A phenylalanine, set on a helix among small and nonpolar neighbors, is the landmark of this site on a DUF1659 domain-containing protein from Lactobacillaceae. The binder is an antibody Fv. All structures and binding effects described here are computed predictions, and none has been measured.

Target: MQASFKANKLQLNGTSELHPNGYRRNFNNLIEKPEPTAVQSFAEAIASLTGEQIADGVLTTANNLQIA

Starting design: VH: EVQLVESGGALVQPGRSLRLSCAASGFTFSDLEMHWVRQAPGKGLEWVSGIKWFNNSIGYADSVKGRFTISRDNAKNSLYLQVNSLRAEDTALYYCVKEVMDTDDETYAVGISAYWGQGTLVTVSS VL: DIVMTQFPLSLPVTPGEPASISCRSSQSSPNSLLFLLIDWYLQKPGQSPQLLIYLGLMRASGVPDRFSGSGSGTDFTLKISRVEAEDVGVYYCMQLGFPSTFGQGTRLEIK

Folding the sequences together gives this model.
Amino acid sequence: MQASFKANKLQLNGTSELHPNGYRRNFNNLIEKPEPTAVQSFAEAIASLTGEQIADGVLTTANNLQIA
Amino acid sequence: EVQLVESGGALVQPGRSLRLSCAASGFTFSDLEMHWVRQAPGKGLEWVSGIKWFNNSIGYADSVKGRFTISRDNAKNSLYLQVNSLRAEDTALYYCVKEVMDTDDETYAVGISAYWGQGTLVTVSS
Amino acid sequence: DIVMTQFPLSLPVTPGEPASISCRSSQSSPNSLLFLLIDWYLQKPGQSPQLLIYLGLMRASGVPDRFSGSGSGTDFTLKISRVEAEDVGVYYCMQLGFPSTFGQGTRLEIK
């Protein structure tokens, strides 16, 4: 069985004045194999642009499987 | 859809001043930044100034610091660039750029979009 | 200001083949936990520039998945897995931060 990259998505979880109990933002179309420090820098940049507080996130990788 | 229209470019002598304007239209939930970017005839892009929409944090390129002033007017949905003490090397097409979080829902972003105007031409010639 | 150096400056490509454009910064991020982030832009002939890659990680809305970015430290690359005729134009990298800076551009042309 062979696997090939299909897609990455990033969910950032945090809080804001409008959402003090939590919110999430989903970003599609990530590049393949993002480095962890680049993900951290991206999240910090989003926080600085929006004034939101970002706590953590989820990186989801989808792969195509060739079963035959 | 966001649209940007720049104005205020003209032919002027060195040492003069202009006020460039950028009128934005269209609705967005999440504005991120606005910038001025210029392109001299036949040359590449040069970032001039920017403002972060959330907190009005401002930056300038070294080549324009002290001479140019960026500002905004939220009521008119407009961005301005006051360009003072103009020099020949300031001759360029000046673009207004707006970056937004692309979303139907203020909590759920589906991507990032950047919108550019057609530019306004500043020519500085003796 | 950080200087961004692009190479090659001119890139002739046969349609259907891959292309690679490089960008090098004059300095790395002063924060060892943060990488220098790069936007990539394409300016097609007679048009305003358009965003391809945002904050080093994300394809902008509507950008095909044949465009990808990579890089670390001071060296960054934009890759096009299969060049199409609509991809002609000048590609710019831009380092993020105030003040931001553009590279000098890479002209992609069809042979």

Numbering runs sequentially along each chain, following no antibody scheme. Binder residues are always marked heavy or light, and unmarked residues are the target's. At the start, light Y54, light L55, light L57 and light M58 surround the phenylalanine, F42, while the heavy chain meets R25, F27, I46 and L49 to G51.

The first trial, heavy I112->L / light L55->G, is strongly disfavored by the calculation. Light L55 rests against F42, A45 and I46, whereas heavy I112 only grazes F27. The variant has no reliable pose. Stripping a side chain off the nonpolar helix face is the likelier cause, though the swaps are not separated.

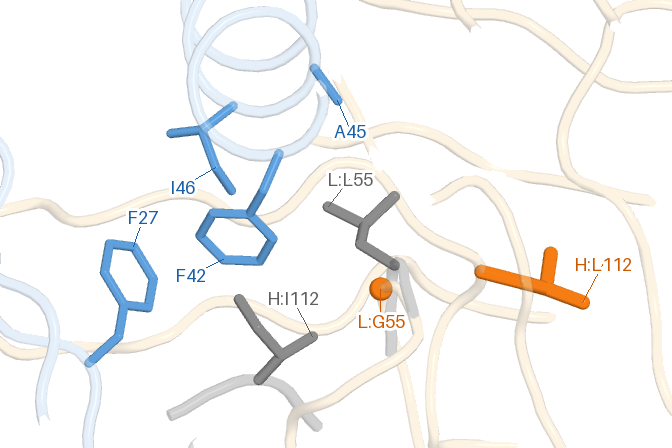
Light L55->G / heavy I112->L, laid onto the earlier pose near F27, F42, A45 and I46, with old side chains gray, new ones orange and target residues blue. Dashes in these pictures mark polar contacts in a single prediction; some don't hold up in repeat predictions, and the text doesn't count them.

Heavy E99->I is predicted to stabilize the complex and becomes the best design so far. Neither side chain contacts the target steadily, but heavy T107 and heavy V110, further along CDR-H3, gain contacts with N26. The effect is presumably indirect, perhaps through the loop's shape.

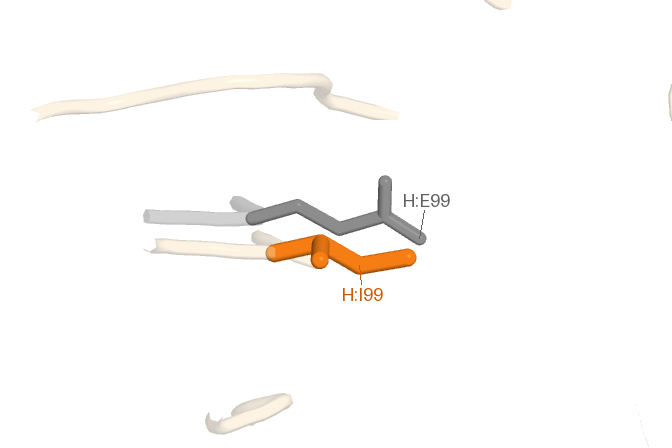
Heavy E99->I, with no target residue close enough to draw.

Next, heavy S30->R / heavy Y108->D / light L57->I is expected to help, and all three swaps are kept. Heavy R30 forms a salt bridge with E52 and touches T50, despite the like charge of nearby R25. Light I57 retains the backbone hydrogen bond to I31 and adds A38 to its nonpolar contacts. Heavy D108 loses the tyrosine's contact with R24 and backbone bond to N26, so the gains seem to outweigh a loss.

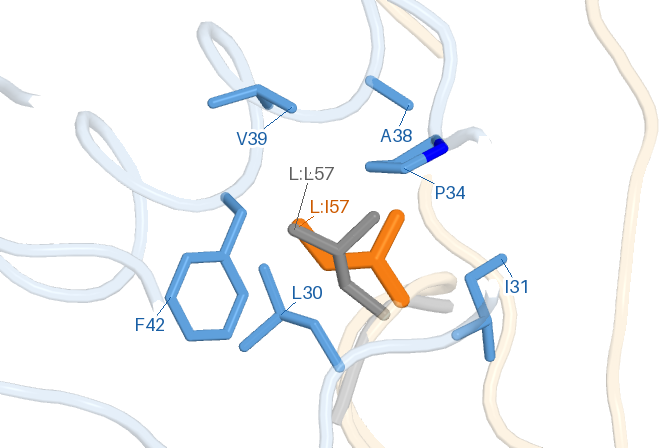
Light L57->I among L30, I31, P34, A38, V39 and F42.

The calculation favors heavy A109->D / heavy V110->A / heavy G111->E, which is carried forward. Heavy D109 hydrogen-bonds to N28, heavy A110 preserves the valine's contacts with R25, N26 and F27, and heavy E111 just brushes F27. Heavy T107 and heavy D108 also regain backbone bonds to N26. Together the swaps appear to seat CDR-H3 better along the target's strand.

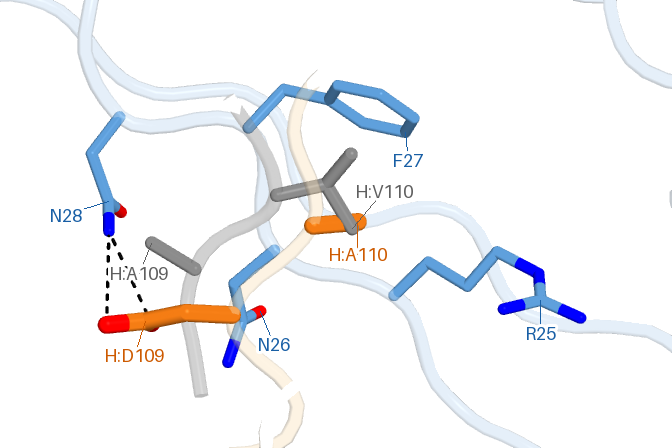
Heavy V110->A / heavy A109->D beside R25, N26, F27 and N28.

Heavy K52->R / light F35->K is predicted to stabilize the complex, giving a new best design so far. Heavy R52 scarcely reaches L49, and light K35 gives up the phenylalanine's contacts with T37, A38 and S41. Meanwhile light L33 settles against S41 and light L34 against A45. A rearranged CDR-L1 may account for the gain, since the new side chains' own contacts do not.

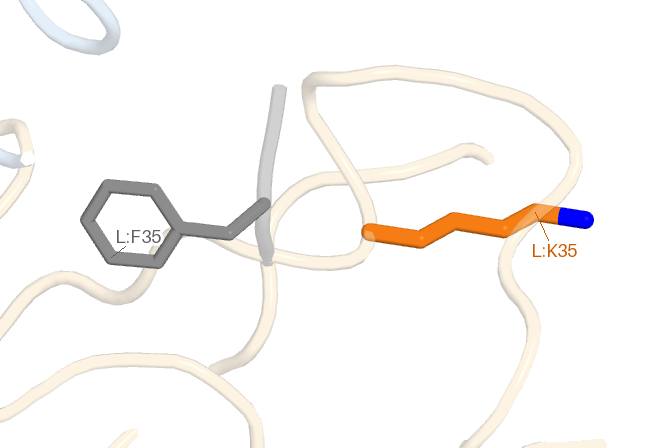
Light F35->K, with the old binder laid onto the new pose and no target residue close enough to draw.

Heavy D31->T / heavy F54->H / light G97->F is expected to hurt. Heavy H54 covers T50 and G51 as the phenylalanine does, and the other two positions have no steady contact before or after. Light L33 comes away from S41, E44 and A45, which suggests an indirect cost that cannot be assigned to one swap.

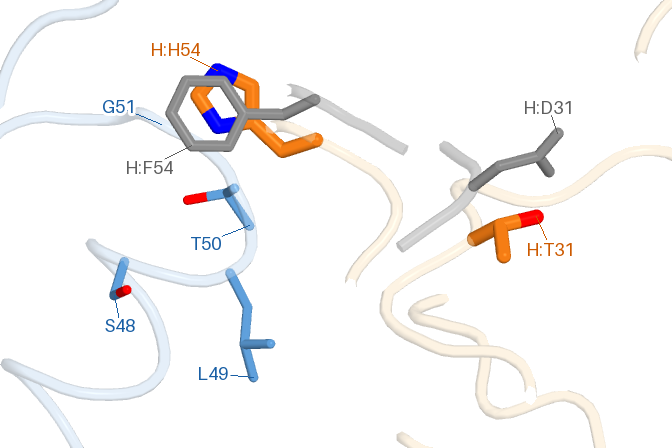
Heavy F54->H / heavy D31->T, shown with S48, L49, T50 and G51.

The single swap light R59->V is disfavored by the calculation. The backbone bond to N29 survives, and valine even adds contacts with N29 and I31. However, heavy M101 loses T50, heavy A110 loses R25 and light L34 loses A45. A closer local fit may come at the expense of the wider interface.

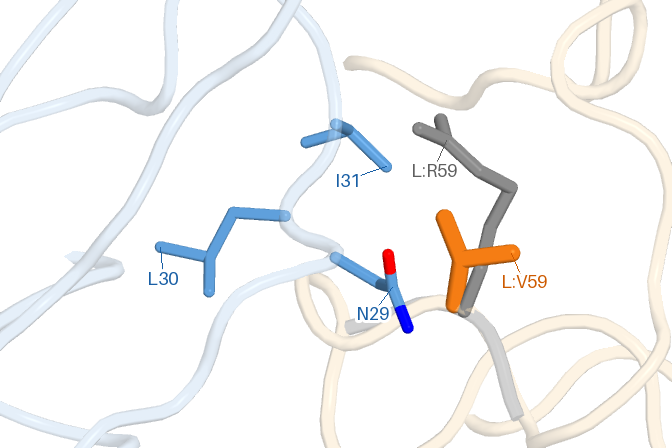
Light R59->V next to N29, L30 and I31.

Heavy M101->N is predicted to destabilize the complex severely. Methionine lies against R25 and T50, while asparagine loses both and only skims F27. A short, polar amide is probably a poor substitute where a longer nonpolar chain can lie along the stem of an arginine.

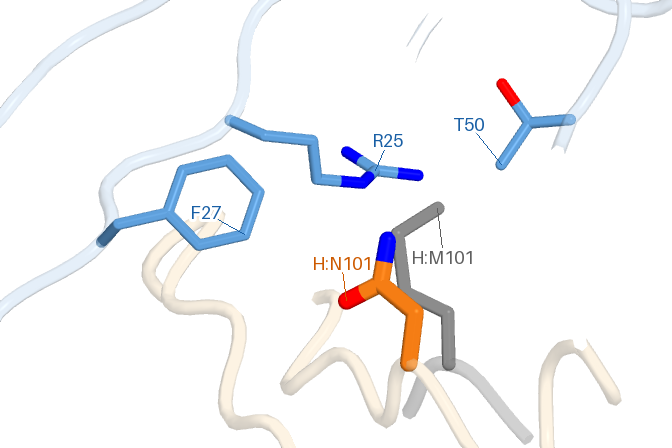
Heavy M101->N with R25, F27 and T50.

On its own, heavy F54->H leaves predicted binding about the same and is not adopted. Histidine maintains the contacts with T50 and G51 and adds a hydrogen bond to the backbone of S48. Either ring seems adequate, and the extra bond may merely repay the cost of taking a polar group out of water.

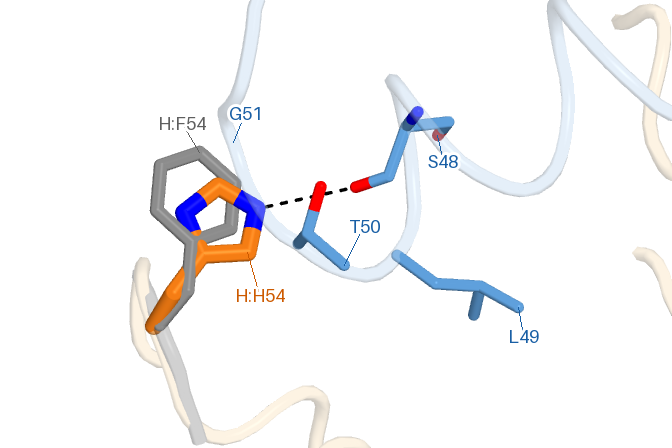
Heavy F54->H beside S48, L49, T50 and G51.

The pairing heavy F54->H / light L37->Q is expected to hurt. Both positions hold their contacts, with T50 and G51 and with S41 respectively, but light L33 leaves S41 and light Y54 leaves F42. Because the histidine is neutral alone, suspicion falls on the glutamine.

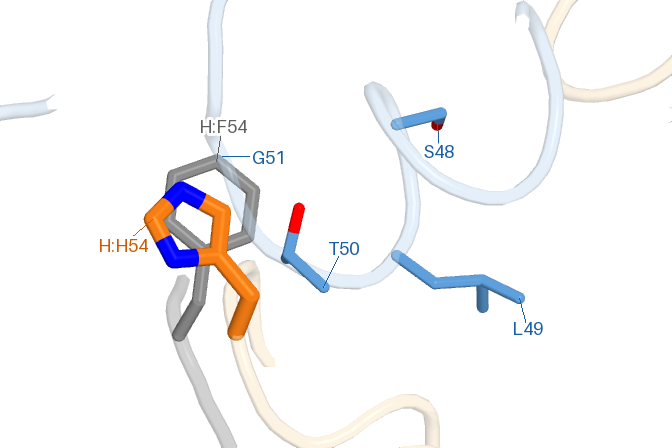
Heavy F54->H, shown against S48, L49, T50 and G51.

For heavy F54->H / heavy M101->L / light L36->D, the calculation finds little difference, and the best design so far stands. Heavy H54 bonds to S48 again and also touches L49, while light D36, like the leucine before it, has no steady contact. Heavy L101 stays on R25 and trades T50 for F27. Compared with asparagine, this supports a need for nonpolar bulk there, although the accompanying swaps could mask a cost.

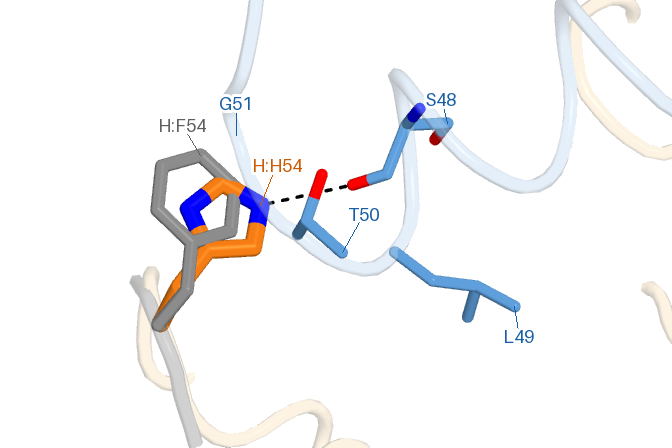
Heavy F54->H near S48, L49, T50 and G51.

Heavy D109->Y / light L34->V is predicted to destabilize the complex. Tyrosine leans on N28 without the aspartate's hydrogen bond, and the shorter valine no longer reaches A45. Either loss could be responsible.

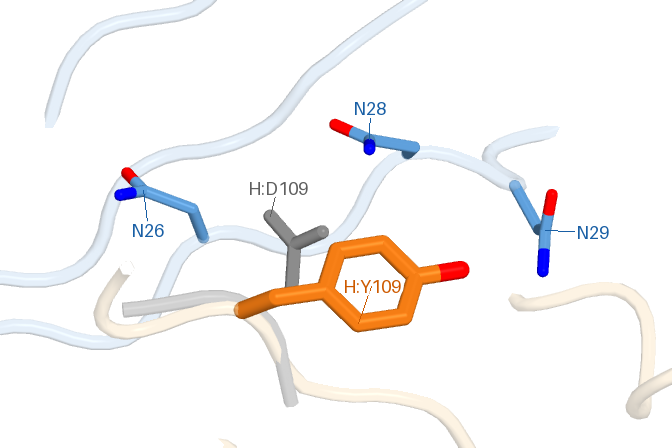
Heavy D109->Y alongside N26, N28 and N29.

The CDR-L2 trial light I57->F / light M58->L / light R59->Q is heavily disfavored by the calculation. Light F57 reaches L10 and P34 but loses its packing against I31, light L58 loses L30, and light Q59 adds contact with N29. Both backbone bonds persist, yet light Y54 parts from F42. The bulky ring may disturb a close fit, but it is not tested alone.

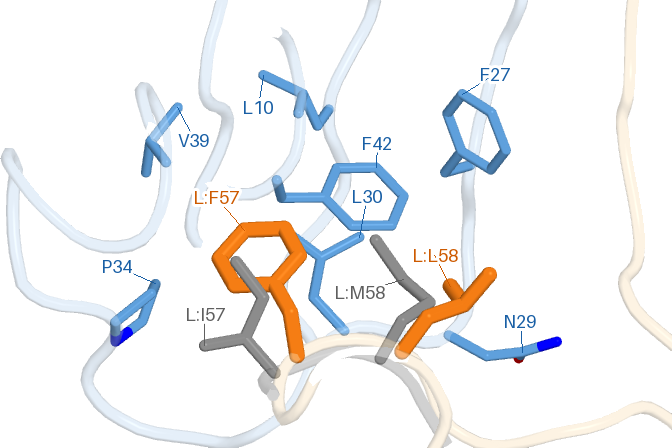
Light I57->F / light M58->L among L10, F27, N29, L30, P34, V39 and F42.

Heavy A110->Q / light L37->S is expected to hurt considerably. The glutamine retains the alanine's contacts and adds a hydrogen bond to R25, but heavy T103 loses R25 and the salt bridge from heavy R30 to E52 breaks. Serine hardly reaches S41. Crowding around R25 and reduced cover on the helix are both plausible causes.

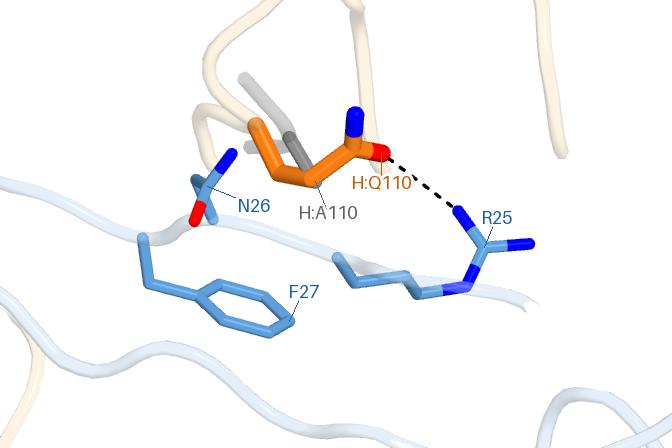
Heavy A110->Q beside R25, N26 and F27.

Light L37->Q alone is predicted to destabilize the complex. Glutamine still touches S41 and gains a hydrogen bond to its backbone, but light L33 and light L34 lose contacts with the helix. Since every trial with a polar residue here fares worse, leucine may serve to support the neighboring CDR-L1 packing.

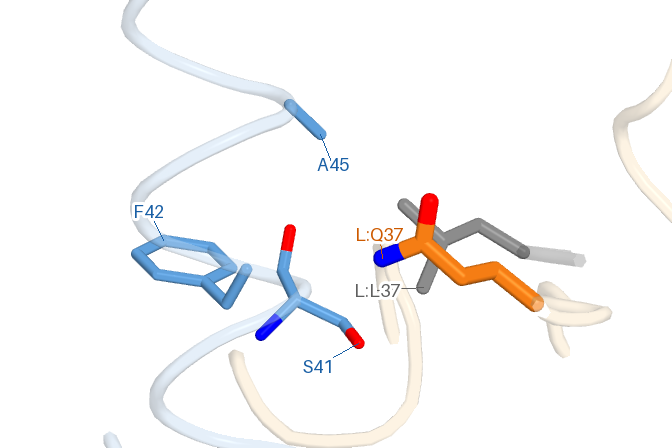
Light L37->Q with S41, F42 and A45.

The calculation disfavors heavy R30->I / heavy E111->S / light I57->L. Heavy I30 cannot form the salt bridge to E52, and heavy S111 loses the glutamate's faint touch on F27. Light L57 keeps all the isoleucine's contacts and adds P34, so the missing charge pair is the most plausible, though unproven, explanation.

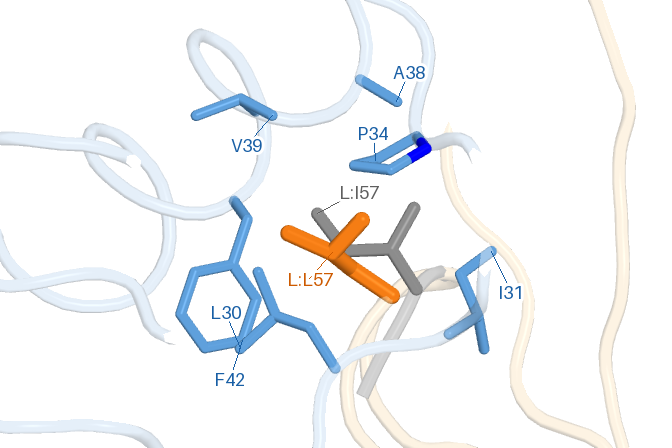
Light I57->L among L30, I31, P34, A38, V39 and F42.

The best design overall comes from the fifth trial. It has a confidently modelled interface and is strongly favored over the start by the calculation. It carries heavy S30->R / K52->R / E99->I / Y108->D / A109->D / V110->A / G111->E and light F35->K / L57->I.

Final design: VH: EVQLVESGGALVQPGRSLRLSCAASGFTFRDLEMHWVRQAPGKGLEWVSGIRWFNNSIGYADSVKGRFTISRDNAKNSLYLQVNSLRAEDTALYYCVKIVMDTDDETDDAEISAYWGQGTLVTVSS VL: DIVMTQFPLSLPVTPGEPASISCRSSQSSPNSLLKLLIDWYLQKPGQSPQLLIYLGIMRASGVPDRFSGSGSGTDFTLKISRVEAEDVGVYYCMQLGFPSTFGQGTRLEIK

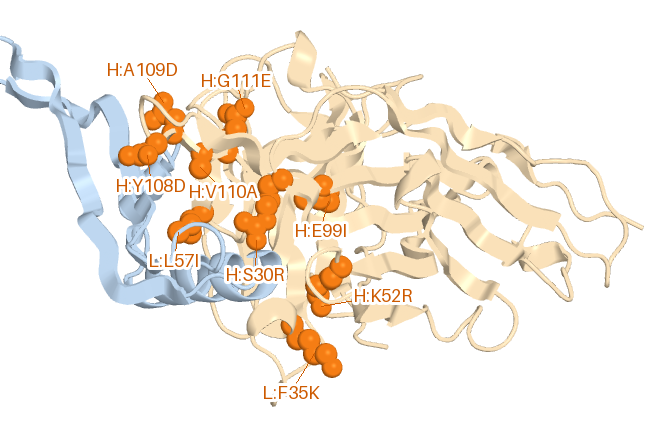
The whole final complex, with the target pale blue, the binder pale orange and side chains that differ from the start as orange spheres.

The predictions favor nonpolar cover around F42: leucine at light 55, a branched aliphatic residue at light 57 and methionine at light 58, with CDR-L2 backbone bonds to I31 and N29. Leucines at light 33, 34 and 37 line the helix around S41 and A45. Arginine is preferred to valine at light 59.

On the heavy chain, they favor CDR-H3 backbone pairing with N26, aspartates at heavy 108 and 109 for R24 and N28, a small residue at heavy 110, and arginine at heavy 30 facing E52. Heavy 101 suits methionine or perhaps leucine, heavy 54 accepts phenylalanine or histidine, and heavy 99 does better with isoleucine than glutamate despite making no steady contact. Several of these preferences rest on grouped swaps.

The clearest things to avoid, by these predictions, are asparagine at heavy 101 and polar residues at light 37. Glycine at light 55, phenylalanine at light 57 and glutamine at heavy 110 are also suspect, as is any new hydrogen bond that costs packing nearby.